User: The target is a colicin immunity domain-containing protein from Actinomycetes.

Target sequence: MAGQLDSYVIVARALVESRMSAQEFETVFLSIFRGEGDMFSDAETRALHSLFLDVDSYCSNPDLRDTGDLDDDGLIESARKFLDAVHS

Starting antibody Fv, numbered sequentially along each chain: VH: QVQLVQSGAEVKKPGSSVKVSCKASGYTFTKYSINWVRQAPGQGLEWMGWISTKNGIAYYNPKFKGRVTITADKSTSTAYMELSSLRSEDTAVYYCARAEGGRYFEYWGQGTTVTVSS VL: DIVMTQSPDSLAVSLGERATINCRSSQSLLDINGNNLLEWYQQKPGQPPKLLIYKASTRASGVPDRFSGSGSGTDFTLTISSLQAEDVAVYYCFHTVNFPYTFGGGTKVEIK

Folding the sequences together gives this model.
């Protein structure tokens, strides 16, 4: 349980720093997300849940995307906001 | 015209299971999560769980852990909620609701009454 | 789990008068964008709930101007400025900060 937030930070950094595509990030994030955090502050938990909902709204295919969907850049920005929230 | 149409009323015995369906129409099913909410007679609303209709992953209120299963069938645009090991206190109206961005339940099904009695 | 506490449990208000419903959360509902993740739902007898207010103060589409939401952080208010007969219902606050999502206990509004 210690370092669980670190896993999300590592994966989010990989996306923001272009070491991982948005599609790869979607897959990896969902494989580790459980909706809980034993060592998380309330603020960190809120930030993580917002990132989770943005991952769920992400659509990699521009032909299938509509107004409510995020594209690659939207998901990258969401990950950046998450990193800012948990690093202060 | 967004619609969520639920299956009909059920009468069940304690210890059995019930599976309620929620058929969506008027929108792209995989773009919006489905939530399940129940309401016992004379009582308030209780959130049961959430499912991504895109990837099929569900999250549950811990109160129901082990007894509730939420699924989605993309081919029929239908979400399901199954509650097992039924007890008399599970007598309630069960609603499905569509979330906007995982929040804001703007569209609701008509509700399904489940009665658990001996 | 975030506990949502509503007051009062019931409220009788004369037609045309103001009804005020309070909701308190056990922790802040502010997200990193400054939005309060607090919603209000109306449920009339025999009907599913209807979304009235989201983000604490934004009216949902088709909701009359007499309904307004206010508050921030942990303390929120739903106000019906001039109660009408069709407003007889139970009102619920609800948060979407993180799982599990939870409702308040409800406030029944009746005509005096």

Reply: Every structure here, and every gain, loss or tie in binding, is a computational estimate rather than a measurement.

User: Heavy-chain Gly101 in CDR-H3 grazes target Leu53 and Ser57, and light-chain Val97 in CDR-L3 rests against target Arg46. Is the Gly101Asn/Val97Glu variant predicted to be better, worse or tied?

Reply: Worse, so the starting design remains the parent. Asn101 contacts Leu53 and hydrogen-bonds to Ser57, while Glu97 forms a salt bridge with Arg46. However, heavy-chain Tyr59 loses target Arg34 and Phe52, which may outweigh those gains.

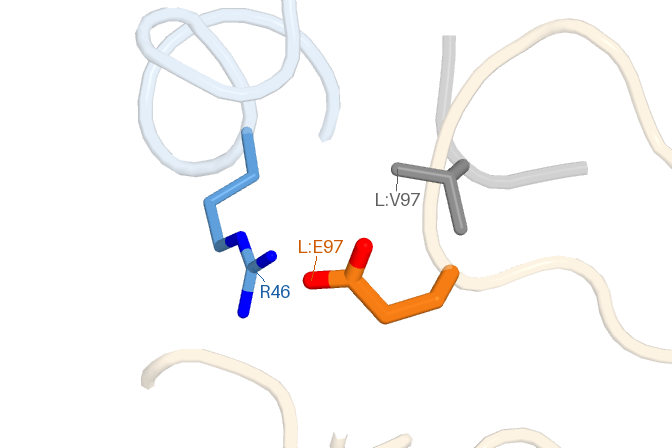
Light-chain Val97Glu beside target Arg46, with the old side chain gray, the new one orange and target residues blue. Each close-up shows one of several predicted models, with close polar atoms joined by dashes; the discussion ignores those that don't recur across predictions.

User: Light-chain Phe99 in CDR-L3 lies against target His49 and Phe52. With Phe99Gln/Gly101Trp, the latter in the heavy chain, does predicted binding go up, down or stay flat?

Reply: Down. Trp101 hydrogen-bonds to the backbone of target Gly68, but Gln99 keeps only His49. Losing the aromatic contact with Phe52 is a plausible cost, though either mutation could be responsible.

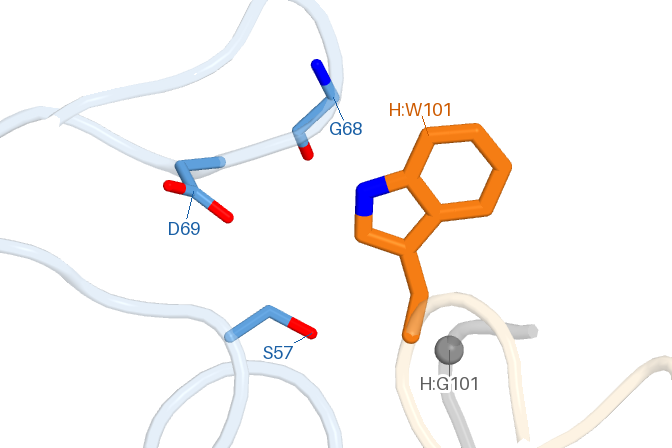
Heavy-chain Gly101Trp with target Ser57, Gly68 and Asp69.

User: Heavy-chain Ile57 in CDR-H2 just brushes target Leu30, and light-chain Asn98 in CDR-L3 contacts target Thr45 and His49. Is Ile57Tyr/Asn98Gln modelled as tighter or looser than the parent?

Reply: Tighter, and it becomes the parent. Tyr57 settles against Leu30, Gln98 keeps Thr45, and light-chain Ile32 gains target Ala47 and Ser50. The larger ring may cover the hydrophobic leucine better, but the two mutations share the credit.

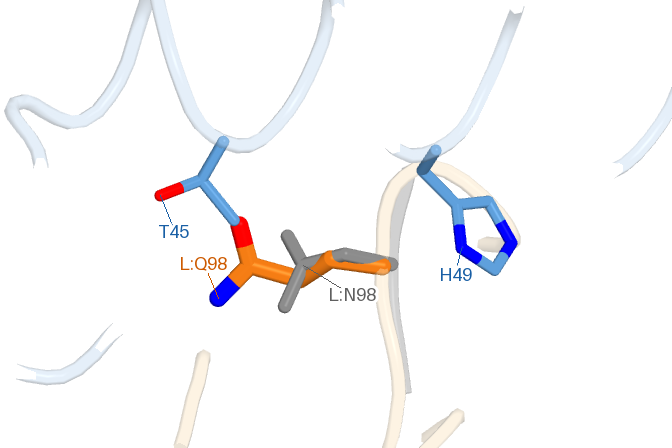
Light-chain Asn98Gln with target Thr45 and His49.

User: Can light-chain Phe99Glu, replacing the ring that meets target His49 and Phe52, be expected to out-bind the parent?

Reply: No, it is predicted to fall far short. Glu99 retains His49 but loses Phe52, and heavy-chain Tyr57 and Tyr59 also lose hydrophobic contacts. A carboxylate is probably a poor substitute for a ring between aromatic neighbors.

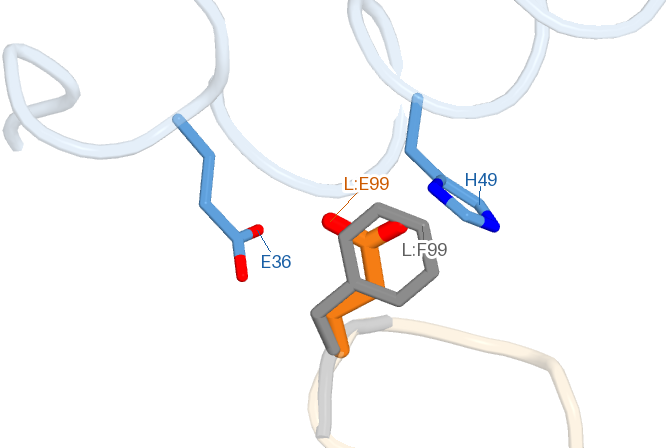
Light-chain Phe99Glu near target Glu36 and His49, with the parent laid onto the new pose.

User: Heavy-chain Tyr59 in CDR-H2 spans target Phe33, Arg34 and Phe52, while light-chain Leu30 in CDR-L1 makes a backbone hydrogen bond to target Arg46. What happens to predicted affinity with Tyr59Asn/Leu30Arg?

Reply: It falls. Arg30 preserves the backbone bond, but Asn59 only skims target Arg34 and Gly35. The missing ring is the likelier cause, although it is not tested alone.

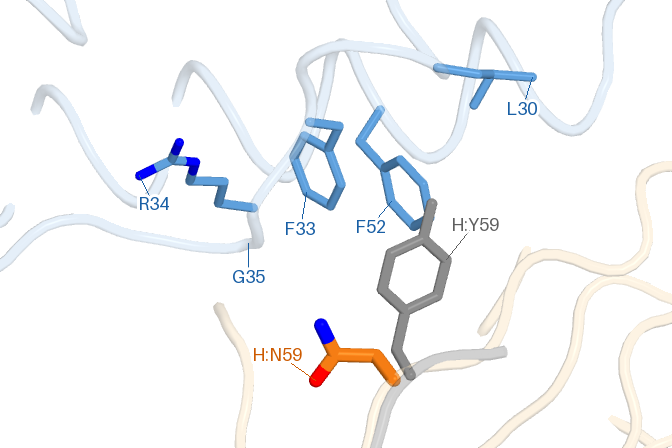
Heavy-chain Tyr59Asn with target Leu30, Phe33, Arg34, Gly35 and Phe52.

User: In the light chain, Ser28 in CDR-L1 has a backbone hydrogen bond to target Arg46, and Tyr101 in CDR-L3 both leans on and hydrogen-bonds to target His49. Is the prediction for Ser28Tyr/Tyr101Asp better, worse or a tie?

Reply: Much worse. Tyr28 lies against Arg46 without the hydrogen bond, and Asp101 makes no lasting target contact. Aspartate is probably too short to replace tyrosine at His49.

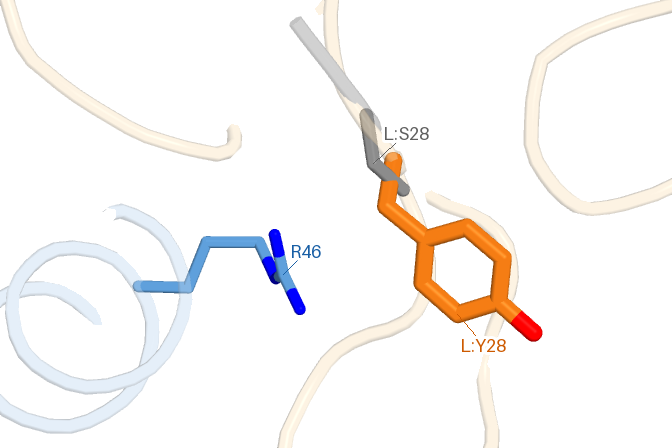
Light-chain Ser28Tyr beside target Arg46.

User: Light-chain Gln98 touches target Thr45. Does Gln98Leu send computed binding up or down, or leave it flat?

Reply: Down. Leu98 only grazes target Thr45, Arg46 and His49, and heavy-chain Tyr59 loses target Phe33 and Arg34. This polar stretch of helix seems to suit an amide better than a branched hydrocarbon.

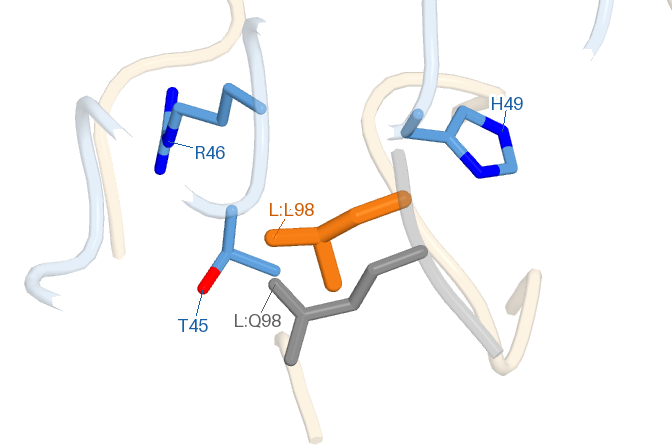
Light-chain Gln98Leu with target Thr45, Arg46 and His49.

User: Light-chain Ile32 in CDR-L1 contacts target Ala47, Ser50 and Lys81, while light-chain Thr96 in CDR-L3 hardly reaches target His49. Is Ile32Gln/Thr96Ala predicted to be tighter or looser?

Reply: Neither; it roughly matches the parent, which stays. Gln32 contacts target Ala47 and Ala85, and Ala96 remains marginal. Both positions appear tolerant, unless the effects cancel.

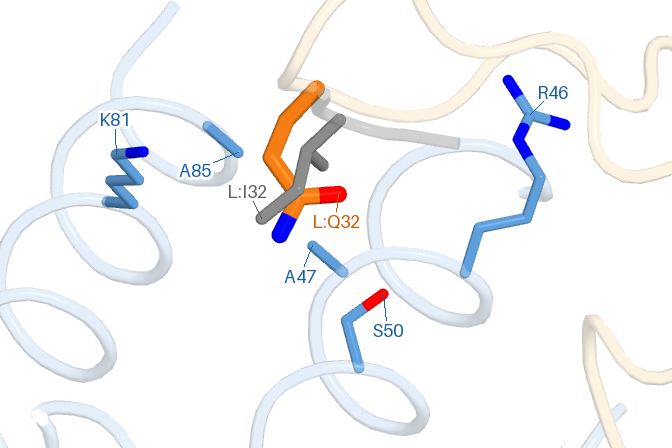
Light-chain Ile32Gln with target Arg46, Ala47, Ser50, Lys81 and Ala85.

User: Heavy-chain Thr30 in CDR-H1 has no stable target contact, and heavy-chain Gly101 grazes target Leu53. Can Thr30Arg/Gly101Arg out-bind the parent in the model?

Reply: Yes, and it is the new parent. Arg30 contacts target Leu64 and hydrogen-bonds to its backbone, Arg101 reaches target Gly68, and heavy-chain Lys31 gains a salt bridge with target Asp66. Long, positive side chains plausibly suit this acidic loop, though neither arginine is tested separately.

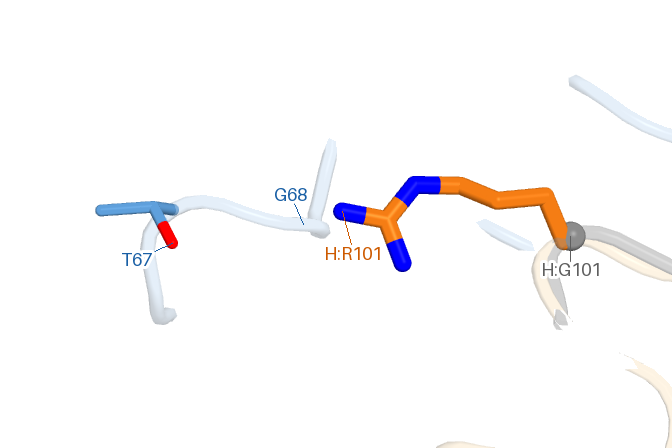
Heavy-chain Gly101Arg with target Thr67 and Gly68.

User: Heavy-chain Phe105 in CDR-H3 makes no consistent contact with the target. What happens to predicted affinity with Phe105Ser?

Reply: It rises, and this variant becomes the parent. Ser105 does not engage the target either. Heavy-chain Arg103 gains a hydrogen bond to target Ser50 and light-chain Gln98 gains target His49, while two other contacts lapse. The effect looks indirect, perhaps through a shift in the loop.

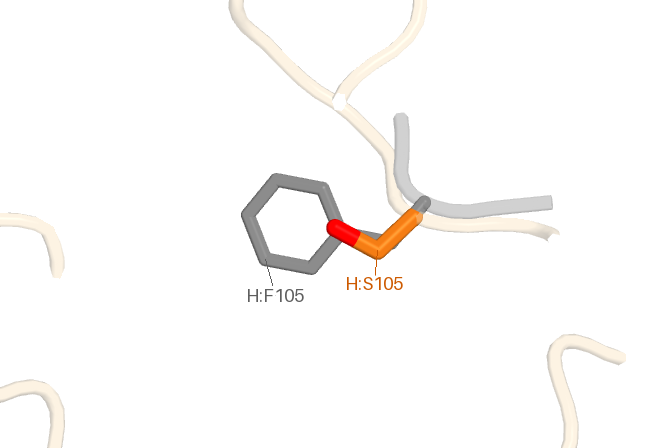
Heavy-chain Phe105Ser, with no target residue close enough to draw.

User: Light-chain Phe99 still sits against target His49 and Phe52. Would you tag Phe99Lys as predicted better, worse or tied?

Reply: Far worse. Lys99 gives up both contacts and hydrogen-bonds to the backbone of target Gly35 instead. Since both charges fare badly here, losing the ring probably matters more than the sign of the charge.

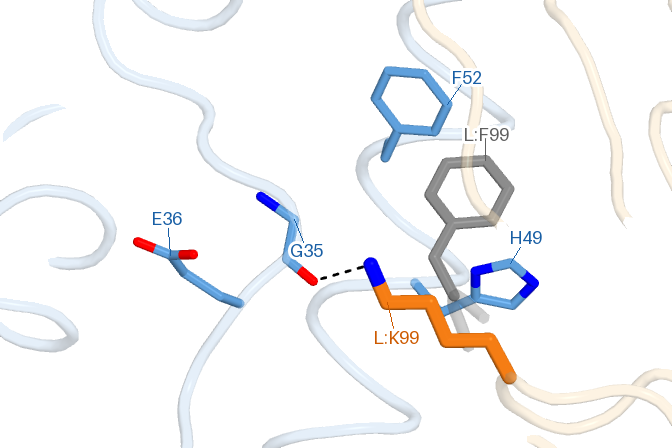
Light-chain Phe99Lys with target Gly35, Glu36, His49 and Phe52.

User: Light-chain Val97His/Phe99Tyr changes the valine against target Arg46 along with that same ring. Is predicted binding up, down or flat?

Reply: Sharply down. The model cannot place this variant on the target reliably, so there are no trustworthy contacts to explain the drop. The histidine, the added hydroxyl or both could be responsible.

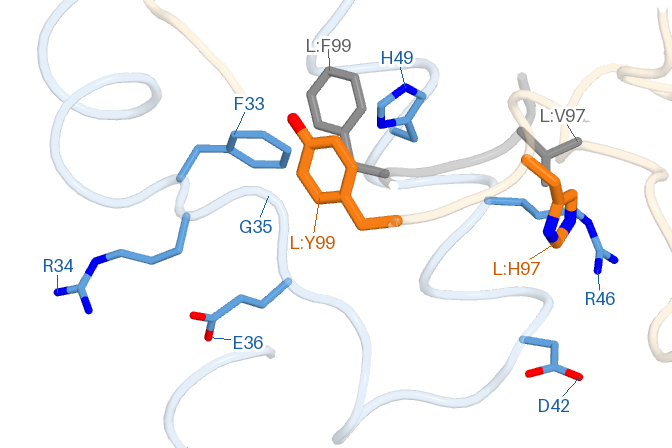
Light-chain Val97His/Phe99Tyr laid onto the parent's pose, near target Phe33, Arg34, Gly35, Glu36, Asp42, Arg46 and His49.

User: Light-chain Phe99Ile puts an aliphatic side chain where the ring meets target His49 and Phe52. Is it expected to be tighter or looser?

Reply: Much looser. Ile99 holds His49 but misses Phe52, although heavy-chain Tyr57 picks that residue up. Hydrophobicity alone seems insufficient; the site probably needs phenylalanine's reach and flat shape.

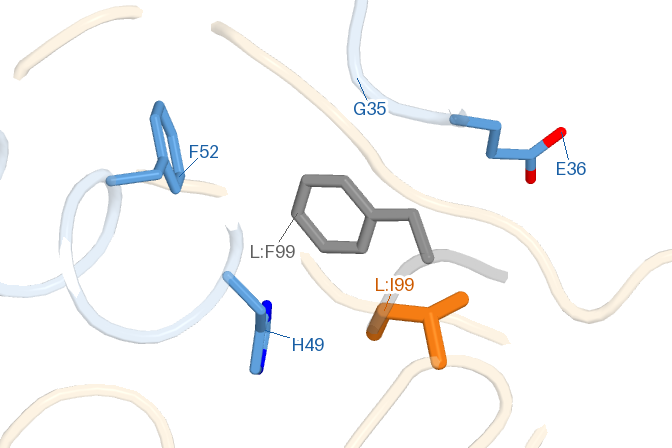
Light-chain Phe99Ile with target Gly35, Glu36, His49 and Phe52.

User: Heavy-chain Ser52 in CDR-H2 hydrogen-bonds to target Asp56. Can Ser52Thr beat the parent's predicted binding?

Reply: No, it falls short. Thr52 has a hydroxyl too, yet it loses the bond and scarcely meets Asp56. The extra methyl may keep the hydroxyl from pointing at the carboxylate.

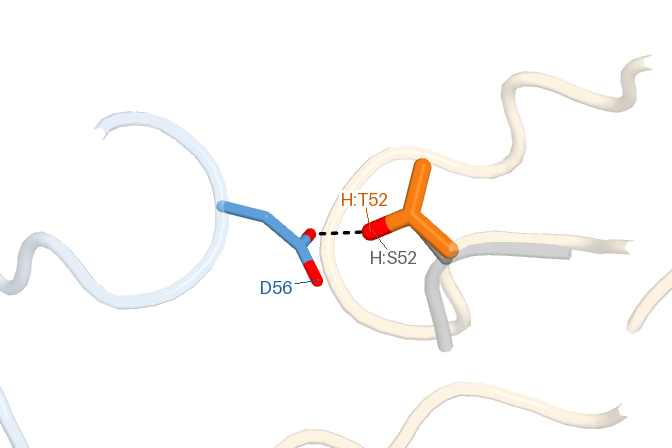
Heavy-chain Ser52Thr beside target Asp56.

User: Heavy-chain Tyr59 now covers target Phe33, Arg34, Gly35 and Phe52, and light-chain Ser28 keeps its backbone bond to target Arg46. How does computed affinity respond to Tyr59Trp/Ser28Gln?

Reply: It falls. Gln28 retains the backbone bond, but Trp59 loses Phe52, and heavy-chain Trp50 loses target Asp56. The bulkier ring may fit less well, though the paired mutation leaves that uncertain.

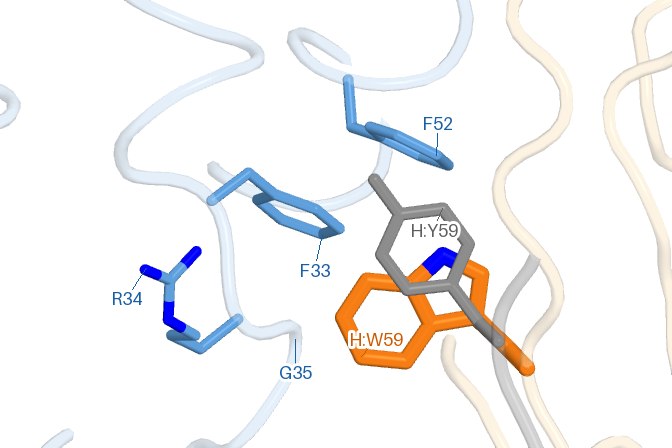
Heavy-chain Tyr59Trp with target Phe33, Arg34, Gly35 and Phe52.

User: Take light-chain Ser28Tyr alone, at that backbone bond to target Arg46. Is the prediction better, worse or a tie?

Reply: A tie, so the parent stays. Tyr28 keeps the bond, which needs no particular side chain. This points to light-chain Tyr101Asp as the main cost in the earlier pair, although that variant had a different parent.

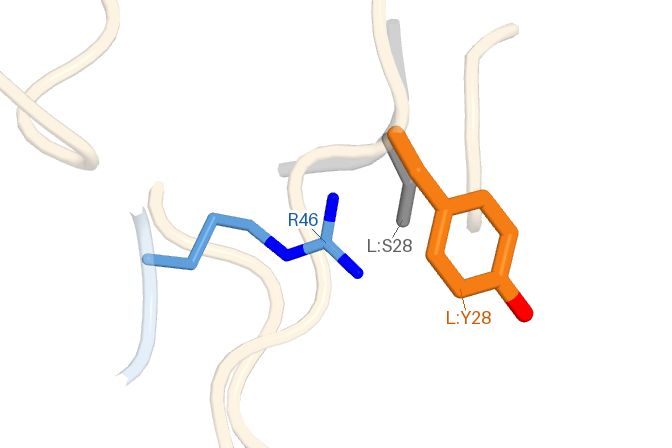
Light-chain Ser28Tyr beside target Arg46.

User: Light-chain Gln27 in CDR-L1 contacts target Asp42. With Gln27Arg/Tyr59Trp, again replacing the heavy-chain tyrosine, is modelled binding up, down or flat?

Reply: Down. Arg27 adds a salt bridge to Asp42, and Trp59 keeps all the tyrosine's partners, including target Phe52, so the contacts do not explain the decline. Tryptophan is common to this variant and Tyr59Trp/Ser28Gln, making it the suspect.

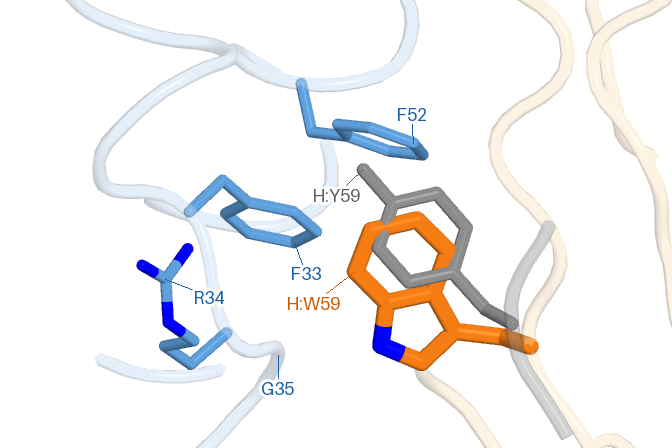
Heavy-chain Tyr59Trp with target Phe33, Arg34, Gly35 and Phe52.

User: Which design comes out best, and what does this target want from a binder?

Reply: The best carries heavy-chain Thr30Arg/Ile57Tyr/Gly101Arg/Phe105Ser and light-chain Asn98Gln. It is predicted to bind far better than the start, with a confidently modelled interface.

Its sequence is: VH: QVQLVQSGAEVKKPGSSVKVSCKASGYTFRKYSINWVRQAPGQGLEWMGWISTKNGYAYYNPKFKGRVTITADKSTSTAYMELSSLRSEDTAVYYCARAERGRYSEYWGQGTTVTVSS VL: DIVMTQSPDSLAVSLGERATINCRSSQSLLDINGNNLLEWYQQKPGQPPKLLIYKASTRASGVPDRFSGSGSGTDFTLTISSLQAEDVAVYYCFHTVQFPYTFGGGTKVEIK

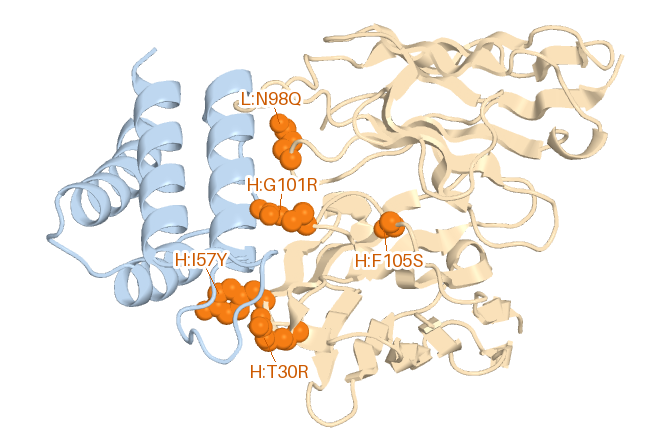
The whole final complex, with the target pale blue, the binder pale orange and side chains that differ from the start as orange spheres.

The predictions favor aromatic side chains around target His49 and Phe52. Light-chain Phe99 has the clearest support, followed by light-chain Tyr101 and heavy-chain Tyr59. Heavy-chain Trp50 also meets Phe52, and heavy-chain Tyr57 covers target Leu30. At the neighboring polar sites, they favor a small hydroxyl at heavy-chain Ser52 for target Asp56 and an amide at light-chain Gln98 for target Thr45.

They also favor positive side chains facing the target's acidic residues. In the final model, heavy-chain Lys31, Lys54 and Arg101 pair with target Asp66, Glu26 and Asp54, respectively. Heavy-chain Arg30 arrives together with Arg101 but has no steady contact in that model. Away from the target, serine is preferred to phenylalanine at heavy-chain position 105.

Light-chain positions 28, 32 and 96 appear more forgiving. The predictions argue against replacing light-chain Phe99 or Tyr101, shrinking or enlarging heavy-chain Tyr59, adding a branch at heavy-chain Ser52, or putting leucine at light-chain position 98. A new salt bridge is no guarantee either: the variants that add one at target Arg46 or Asp42 are both predicted to bind more weakly.